# Side-chain swaps in a nanobody against a CdiI immunity protein

The target is a CdiI immunity protein domain-containing protein from Enterobacterales.

Target sequence: MKDINVFGLDSLIALYFGQNYDLFGSGESVEAQIDAWIADTPPALRHGLIGDIDQFTEESDNLEEDFENRYGAEFSTELWDTTPVDFLSLLKKKVTSSLS

Starting nanobody, numbered sequentially along the chain: EVQLVESGGGLVQPGGSLRLSCAASGRTDDIIFKAWFRQAPGQEREFVAGIILIFGFTLYADSVRGRFTNSRDNSKNTLYLQMNSLRAEDTAVYYCAAADMKINRARGLIDFSFYWGQGTLVTVSS

In silico complex, binder last:
């Protein structure tokens, strides 16, 4: 996982789910933050995010561990009432739907 | 490791204009986000204008769209906010913000930091 390029996913997590998440969305829920990101993000970069999620999932040997290792300093999925798997699934579903 | 210094605030009449500057110094190579936020007394800090740099264009809050213009001079590491047609409701302390992000190669994790300036006061009053 050390050298994969998933910049869209990294920046979404760091900005919309990090310490300053409430600057980017209401913070009401994971869904609210994803909706805020979609509203801020052009379609081409939304396609890029879907590709990033697929690459992260495909390259990962243990998705839960790899996600927590990469993002755990910025994003506690437990505090948001989710898991890495559920988060990535929901994110991909909502972003894909926004492009239909 | 990034310092942000705002300038250009002041007192202006409704309908007037001001230009704010935010000079960034320190380790600026990995900045992914630059923005202006503002906070009026008794209110939460709100986004005004900014850029996630891979987008290549500026996002604006609806309340300022068409009146404020965000721009940057990369050679000076400076973000500008041109504020036109100012209204009393634009009165606030304006903060510059930046975030950097890089991969920690030894650990395979993101290394993220968010920085604020100290703010510059804009007062729109007759």
């Amino acid at each position: 996982m050390k050298d994969i390029n998933v910049f869209g996913l990294d920046s979404l997590i760091a900005l919309y789910f990090g310490q300053n998440y409430d600057l980017f969305g209401s913070g009401e829920s994971v869904e609210a933050q994803i909706d805020a990101w979609i509203a801020d993000t052009p379609p081409a970069l939304r396609h890029g995010l879907i590709g990033d999620i697929d690459q992260f999932t495909e390259e990962s040997d243990n998705l839960e561990e790899d996600f927590e290792n990469r993002y755990g300093a910025e994003f506690s999925t437990e505090l948001w009432d989710t898991t890495p798997v559920d988060f990535l699934s929901l994110l991909k579903k909502k972003v894909t739907s926004s492009l239909s | 490791e990034v310092q942000l210094v705002e300038s250009g605030g002041g007192l202006v009449q409704p309908g007037g204009s001001l230009r704010l500057s935010c000079a960034a110094s320190g380790r600026t190579d990995d900045i992914i986000f630059k923005a202006w936020f503002r906070q009026a007394p008794g209110q939460e800090r709100e986004f005004v204008a900014g850029i996630i740099l891979i987008f290549g264009f500026t996002l604006y809050a609806d309340s300022v769209r068409g009146r404020f213009t965000n721009s940057r001079d990369n050679s000076k590491n400076t973000l500008y906010l041109q504020m036109n047609s100012l209204r009393a409701e634009d009165t606030a302390v304006y903060y510059c913000a930046a975030a950097d992000m890089k991969i920690n190669r030894a650990r395979g994790l993101i290394d993220f930091s968010f920085y604020w300036g100290q703010g510059t006061l804009v007062t729109v009053s007759s």

Every structure and effect on binding here is a computed estimate, and none has been measured.

## Phe33Ile + Leu59Met + Phe112Tyr + Phe114Val

Q: With the starting nanobody as the baseline, what do these swaps across its three CDR loops do?

A: The mutant ranks far worse and has no reliable placement on the target. The baseline's three phenylalanines cover a largely nonpolar patch that includes the target's Ala14, Leu15, Leu23 and Phe24, while its Leu59 meets the target's Asp40. Losing two rings may weaken that cover, but no swap can be singled out.

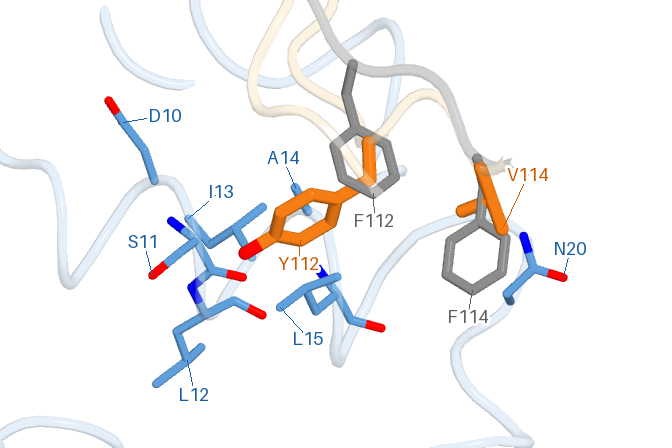
Phe112Tyr + Phe114Val laid onto the baseline's pose near the target's Ala14, Leu15 and Asn20, with old side chains gray, new ones orange and target residues blue. These views use one predicted model apiece and draw its polar contacts as dashes; the text follows the consensus of the predictions, so the two can differ.

## Ile54Ala + Met101Ser + Leu109Arg + Ile110Val

Q: How does the nanobody fare with one swap in CDR2 and three in CDR3?

A: Predicted binding is sharply reduced. Met101 lies against the target's Phe7, Asp10 and Ser11, and the short, polar serine loses those contacts, a plausible cost. Ala54 still reaches the target's Phe7, Val110 keeps the backbone hydrogen bond to its Arg70, and Arg109 only grazes the surface nearby.

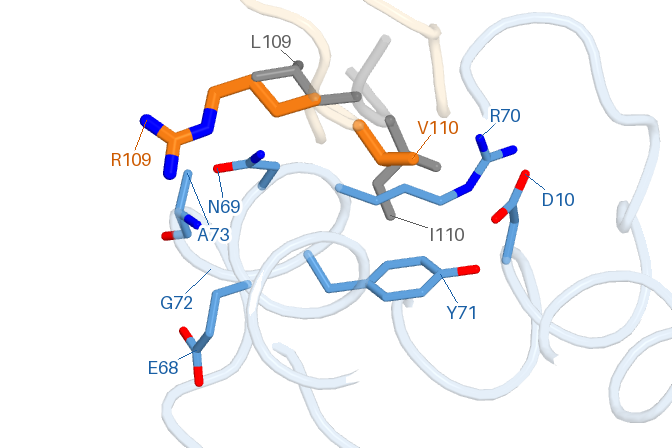
Ile110Val + Leu109Arg beside the target's Asp10, Asn69, Arg70 and Tyr71.

## Ile52Leu + Arg107Thr + Ile110Val + Phe114Trp

Q: What if Ile110Val comes with different partners?

A: This mutant ranks worse. In CDR2, Ile52 rests on the target's Leu15 and Tyr16, and leucine, equally large but branched differently, loses both. Thr107 drops a backbone hydrogen bond to the target's Asn69. Trp114 keeps the target's Asn20 but not Leu23, and Val110 still bonds to its Arg70. The loss could be shared among them.

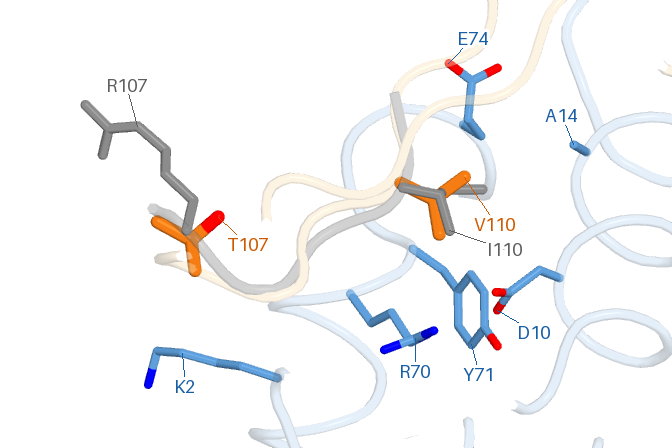
Ile110Val + Arg107Thr with the target's Lys2, Asp10, Arg70 and Tyr71.

## Ile103Phe + Leu109Val + Phe112His + Phe114Leu

Q: What happens when all the swaps fall in CDR3?

A: They are predicted to destabilize the complex severely, leaving its arrangement uncertain. The baseline's Ile103 hardly meets the target, whereas Leu109 leans on the target's Arg70, Phe112 on its Ala14, Leu15 and Glu74, and Phe114 on its Asn20 and Leu23. Altering all three contact points together may unseat the loop.

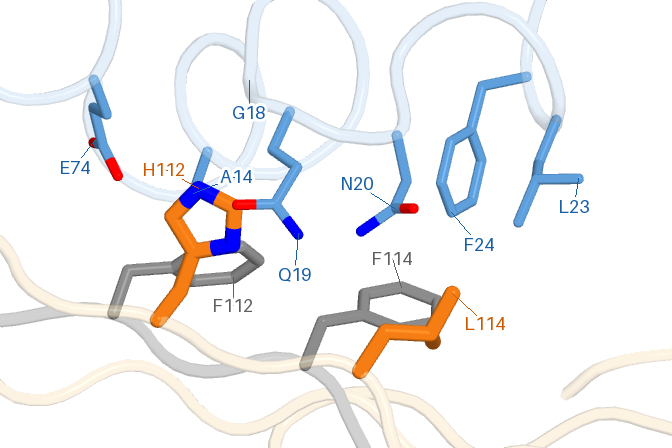
Phe112His + Phe114Leu near the target's Ala14, Asn20, Leu23 and Glu74.

## Phe55Ile + Ile103Tyr + Ile110Thr + Phe112Trp

Q: Suppose CDR2 gives up a ring while CDR3 gains aromatic bulk?

A: Predicted affinity falls steeply, and no dependable pose emerges. Phe55 spans the target's Asp40, Thr41 and Leu45, a reach isoleucine may lack. Threonine also brings a hydroxyl to where Ile110 meets the target's Asp10, Tyr71 and Glu74. The effects of these and the two larger side chains cannot be separated.

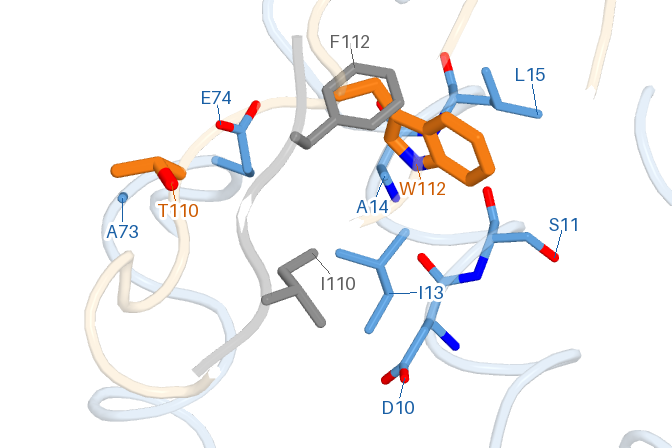
Phe112Trp + Ile110Thr laid onto the baseline's pose near the target's Asp10, Ala14, Leu15 and Glu74.

## Ile32Asp + Ile110Met + Phe112Leu + Phe114Gly

Q: Where does a charge in CDR1, together with three CDR3 swaps, leave the design?

A: It ranks far worse, with no trustworthy binding position. Ile32 touches the target's Phe7 and Leu15, nonpolar neighbors that offer aspartate little in return for shedding water. Glycine also removes the side chain that reaches the target's Asn20 and Leu23. Either might matter, as might the other two swaps.

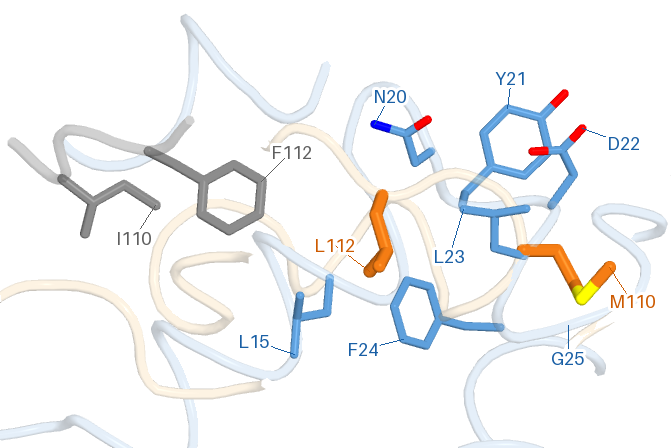
Ile110Met + Phe112Leu laid onto the baseline's pose, with the target's Leu15, Asn20, Leu23 and Phe24.

## Arg105Lys + Arg107Thr + Leu109Arg + Phe114Trp

Q: What comes of rearranging CDR3's positive charges and enlarging a ring?

A: Predicted binding is improved, and this mutant becomes the baseline. Arg109 hydrogen-bonds to the backbone of the target's Asn69, perhaps making up for the bond Arg107 formed with that residue. Lys105 and Thr107 just brush the target's Lys2, and Trp114 rests on its Asn20. The nanobody's framework Phe47 gains the target's Leu23 as Trp116 loses it. Three of these swaps also occur in poorer mutants, so their company evidently matters.

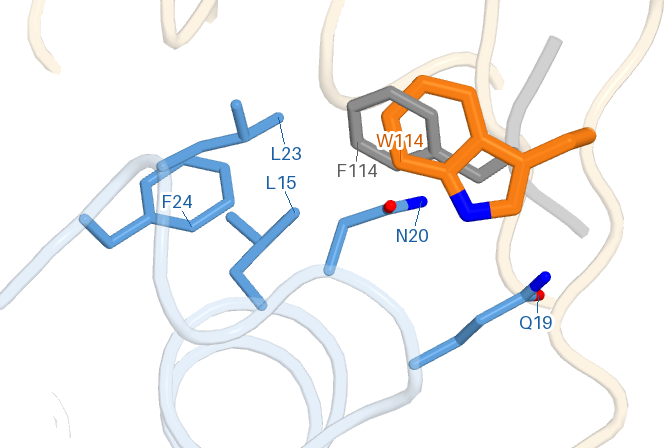
Phe114Trp beside the target's Leu15, Gln19, Asn20, Leu23 and Phe24.

## Phe33Val + Gly108Ala + Arg109Asn + Phe112Lys

Q: How does the new baseline respond to one CDR1 swap and three in CDR3?

A: Predicted affinity falls a long way, and the pose is unresolved. Gly108 and Arg109 hydrogen-bond to the target's Arg70 and Asn69, and replacing flexible glycine and long arginine could disturb both links. The mutant also removes both rings, Phe33 and Phe112, that touch the target's Leu15.

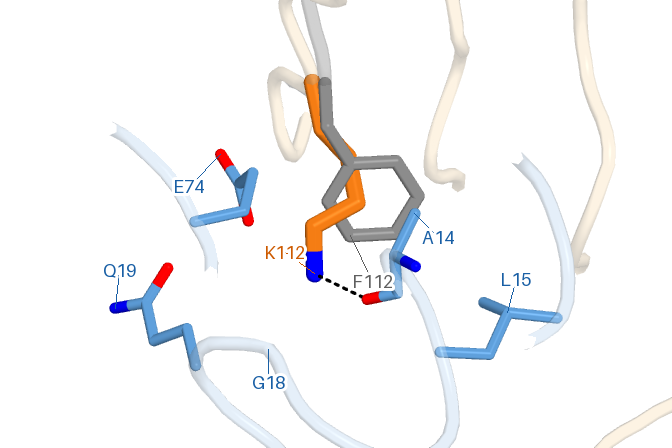
Phe112Lys near the target's Ala14, Leu15, Gln19 and Glu74.

## Ile52Glu + Leu59Arg + Arg109Leu + Ile110Phe

Q: What about two charges in CDR2 and two nonpolar swaps in CDR3?

A: The result ranks far worse, despite new contacts. Arg59 forms a salt bridge with the target's Asp40 and a hydrogen bond with its Tyr16, while Phe110 spreads onto its Ala14. But Glu52 leaves the target's Tyr16 and Phe24, and the hydrogen bonds from nanobody positions 108 and 109 vanish. Those losses, or the charge beside an aromatic patch, probably outweigh the gains.

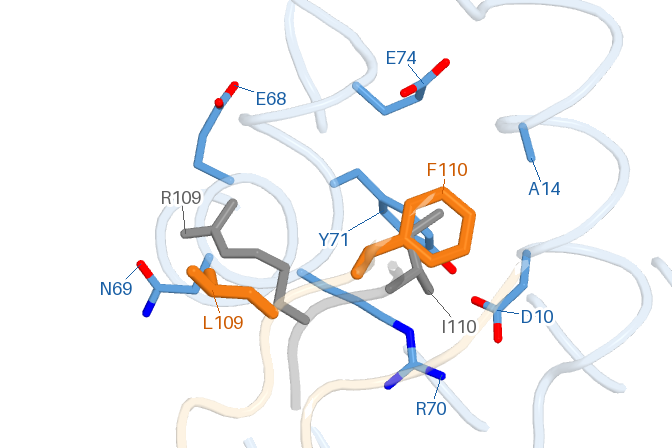
Ile110Phe + Arg109Leu with the target's Asp10, Ala14, Asn69, Arg70 and Tyr71.

## Ile52Tyr + Ile54Tyr + Phe57Met + Ile110Thr

Q: What follows when a CDR2 with two added tyrosines is paired with threonine in CDR3?

A: Predicted binding is reduced. Tyr52 trades the target's Tyr16 and Phe24 for Leu15 and Leu45, Tyr54 stays on its Phe7, and Met57 moves from its Asp40 to Pro42 and Leu45. Thr110 adds a hydrogen bond to the target's Arg70 backbone but loses its Asp10, Tyr71 and Glu74. The extra bond apparently cannot offset the altered packing.

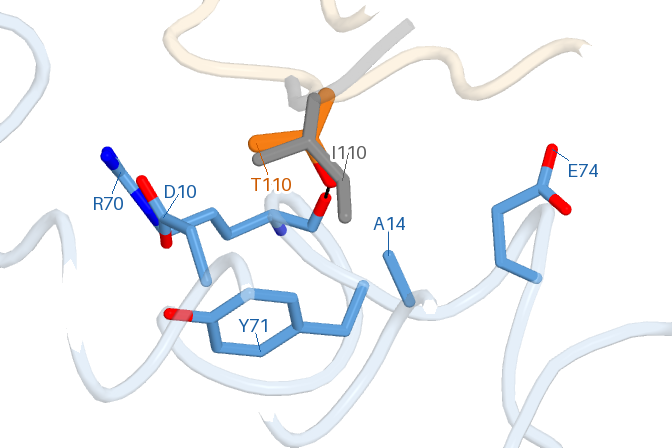
Ile110Thr beside the target's Asp10, Arg70, Tyr71 and Glu74.

## Thr58Asn + Ile110Val + Asp111Thr + Phe112Asp

Q: What if CDR2 takes an asparagine while three consecutive CDR3 residues change?

A: The combination is predicted to stabilize the complex and becomes the baseline. Val110 fits against the target's Asp10, Arg70 and Tyr71, keeping its backbone bond. Asp112 gives up the ring's packing and makes a backbone hydrogen bond with the target's Glu74, although their negative charges sit close. Thr111 removes a neighboring charge, which may help, and Asn58 stays clear of the target. The contacts only partly explain the gain.

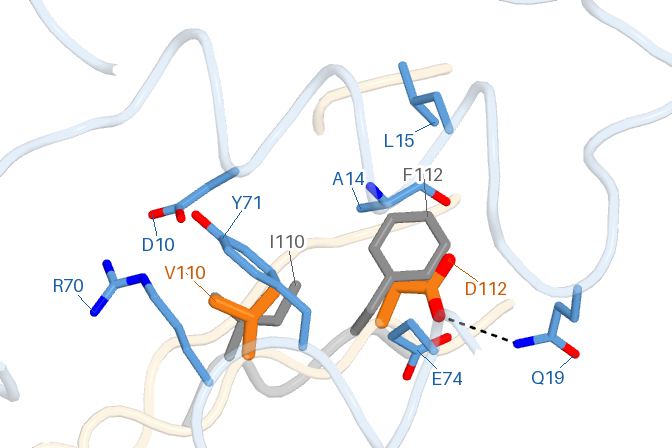
Ile110Val + Phe112Asp with the target's Asp10, Ala14, Arg70, Tyr71 and Glu74.

## Ile52Leu + Ile54Val + Leu59Phe + Thr107Arg

Q: How do three nonpolar CDR2 swaps and a restored CDR3 arginine compare?

A: They rank far worse. Leu52 again loses the target's Tyr16, along with Phe24, and Phe59 shifts from that same Phe24 to the target's Asp40. Val54 keeps the target's Phe7, while Arg107 finds no lasting partner. Side-chain shape seems to matter here, even among nonpolar residues.

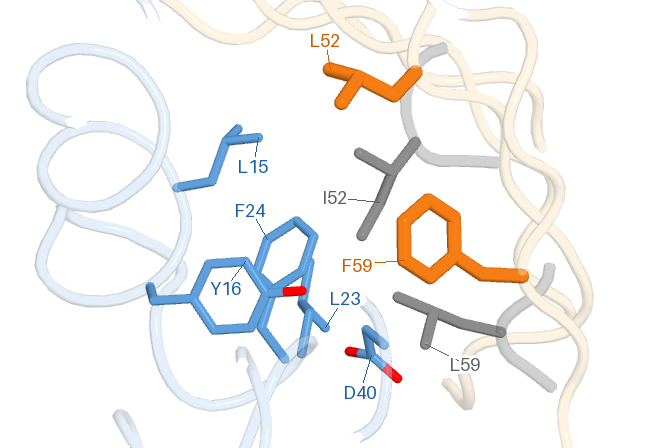
Leu59Phe + Ile52Leu near the target's Leu15, Tyr16, Phe24 and Asp40.

## Phe55Tyr + Ala106Arg + Gly108Ile + Asp112Asn

Q: What is the effect of a hydroxyl in CDR2 plus three CDR3 swaps?

A: Predicted affinity falls. Tyr55 hydrogen-bonds to the target's Trp37 but loses its Asp40 and Pro42. Ile108 touches the target's Asp3 and forfeits the backbone bond to its Arg70, while Arg106 stays unengaged. Asn112 removes the repulsion with the target's Glu74 and adds a backbone bond to its Gln19, so the cost may lie elsewhere.

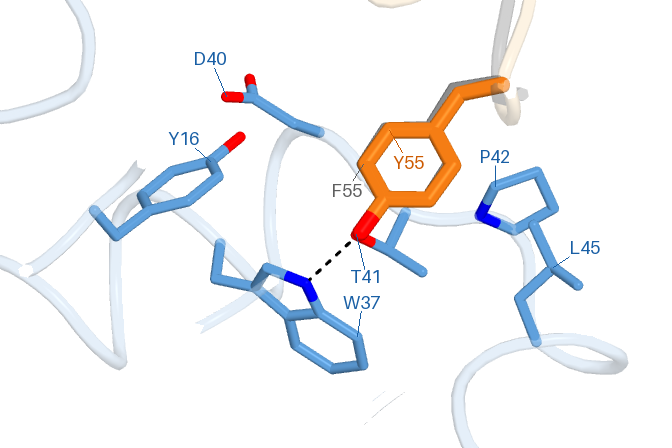
Phe55Tyr among the target's Trp37, Asp40, Thr41, Pro42 and Leu45.

## Ile32Ala + Phe57Asp + Lys105Thr + Thr111Leu

Q: Where do these swaps, spread over all three loops, lead?

A: Predicted binding is greatly reduced, and the nanobody cannot be placed with confidence. Alanine shortens the side chain that meets the target's Leu15, and Asp57 puts a negative charge where phenylalanine lies against the target's Asp40. These are likelier causes than the swaps at nanobody positions 105 and 111, which only skim the target.

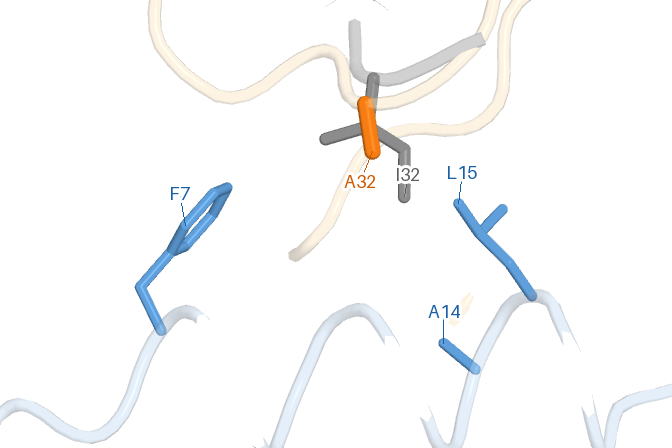
Ile32Ala near the target's Phe7, Ala14 and Leu15.

## Phe33Tyr + Ile52Thr + Phe57Ser + Arg109Glu

Q: What do three new hydroxyls and a charge reversal do?

A: The mutant ranks worse. The baseline's Arg109 now donates hydrogen bonds to the backbone of the target's Glu68 and Asn69, which a glutamate side chain cannot do. Thr52 loses the target's Tyr16 and Phe24, and Ser57 leaves its Asp40. Tyr33 keeps the target's Phe24 and adds Leu15, seemingly too little to compensate.

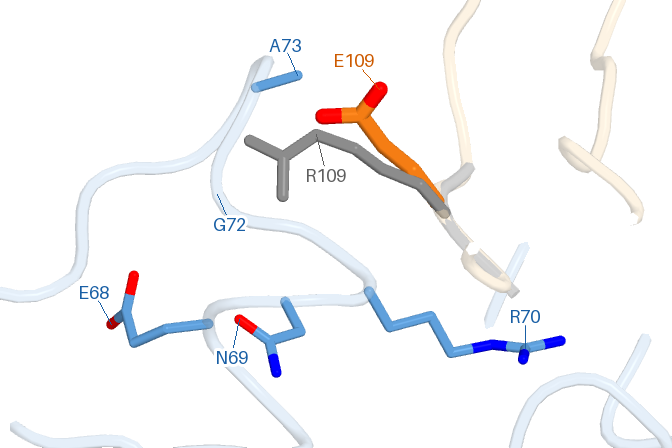
Arg109Glu beside the target's Glu68, Asn69, Arg70, Gly72 and Ala73.

## Ile52Ala + Phe55Leu + Ala106Pro + Gly108Gln

Q: And two smaller CDR2 side chains with two larger ones in CDR3?

A: These swaps are predicted to destabilize the complex substantially. Ala52 no longer reaches the target, and Leu55 retains only its Leu45, losing Trp37, Asp40, Thr41 and Pro42. Pro106 sits clear, while Gln108 hydrogen-bonds to the target's Arg70. Thinner CDR2 packing is a reasonable explanation.

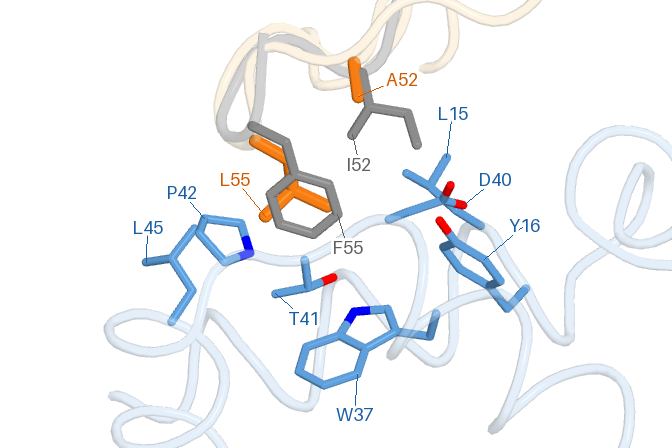
Phe55Leu + Ile52Ala with the target's Tyr16, Trp37, Asp40 and Leu45.

## The resulting design

The best design carries Arg105Lys + Arg107Thr + Leu109Arg + Phe114Trp and Thr58Asn + Ile110Val + Asp111Thr + Phe112Asp. It ranks far better than the start, with a confidently predicted interface.

Final sequence: EVQLVESGGGLVQPGGSLRLSCAASGRTDDIIFKAWFRQAPGQEREFVAGIILIFGFNLYADSVRGRFTNSRDNSKNTLYLQMNSLRAEDTAVYYCAAADMKINKATGRVTDSWYWGQGTLVTVSS

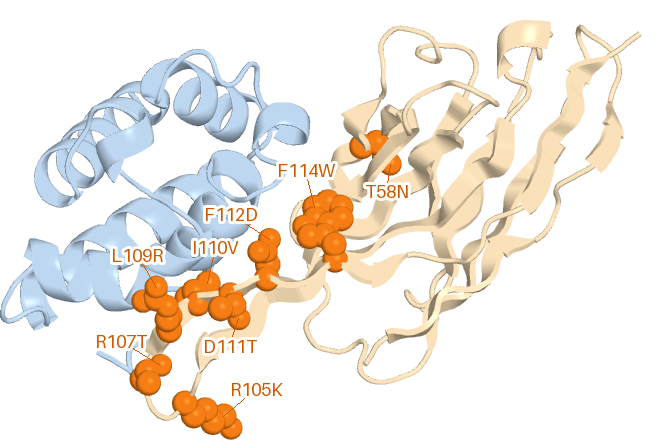
The whole final complex, with the target pale blue, the nanobody pale orange and side chains that differ from the start as orange spheres.

## What this target wants

Since swaps always come in groups, these preferences are inferences. The predictions favor nonpolar cover for the target's helices: the nanobody's Ile32 on Leu15, Phe33 and Leu59 on Phe24, Ile54 and Met101 on Phe7, and Phe37, Phe47 and Trp114 on Leu23. They also favor keeping Ile52 against the target's Tyr16 and Phe24, and Phe55 between its Trp37 and Leu45. Every mutant that replaces either ranks worse.

Along the target's Glu68 to Glu74, the predictions favor hydrogen bonds involving the backbone. The nanobody supplies them with a flexible Gly108, a long donor in Arg109, a compact nonpolar Val110 and Asp112, a position that need not be aromatic.

They disfavor shrinking the nonpolar anchors, putting negative charge at nanobody positions 32, 52, 57 or 109, and buying a new hydrogen bond or salt bridge at the expense of existing packing.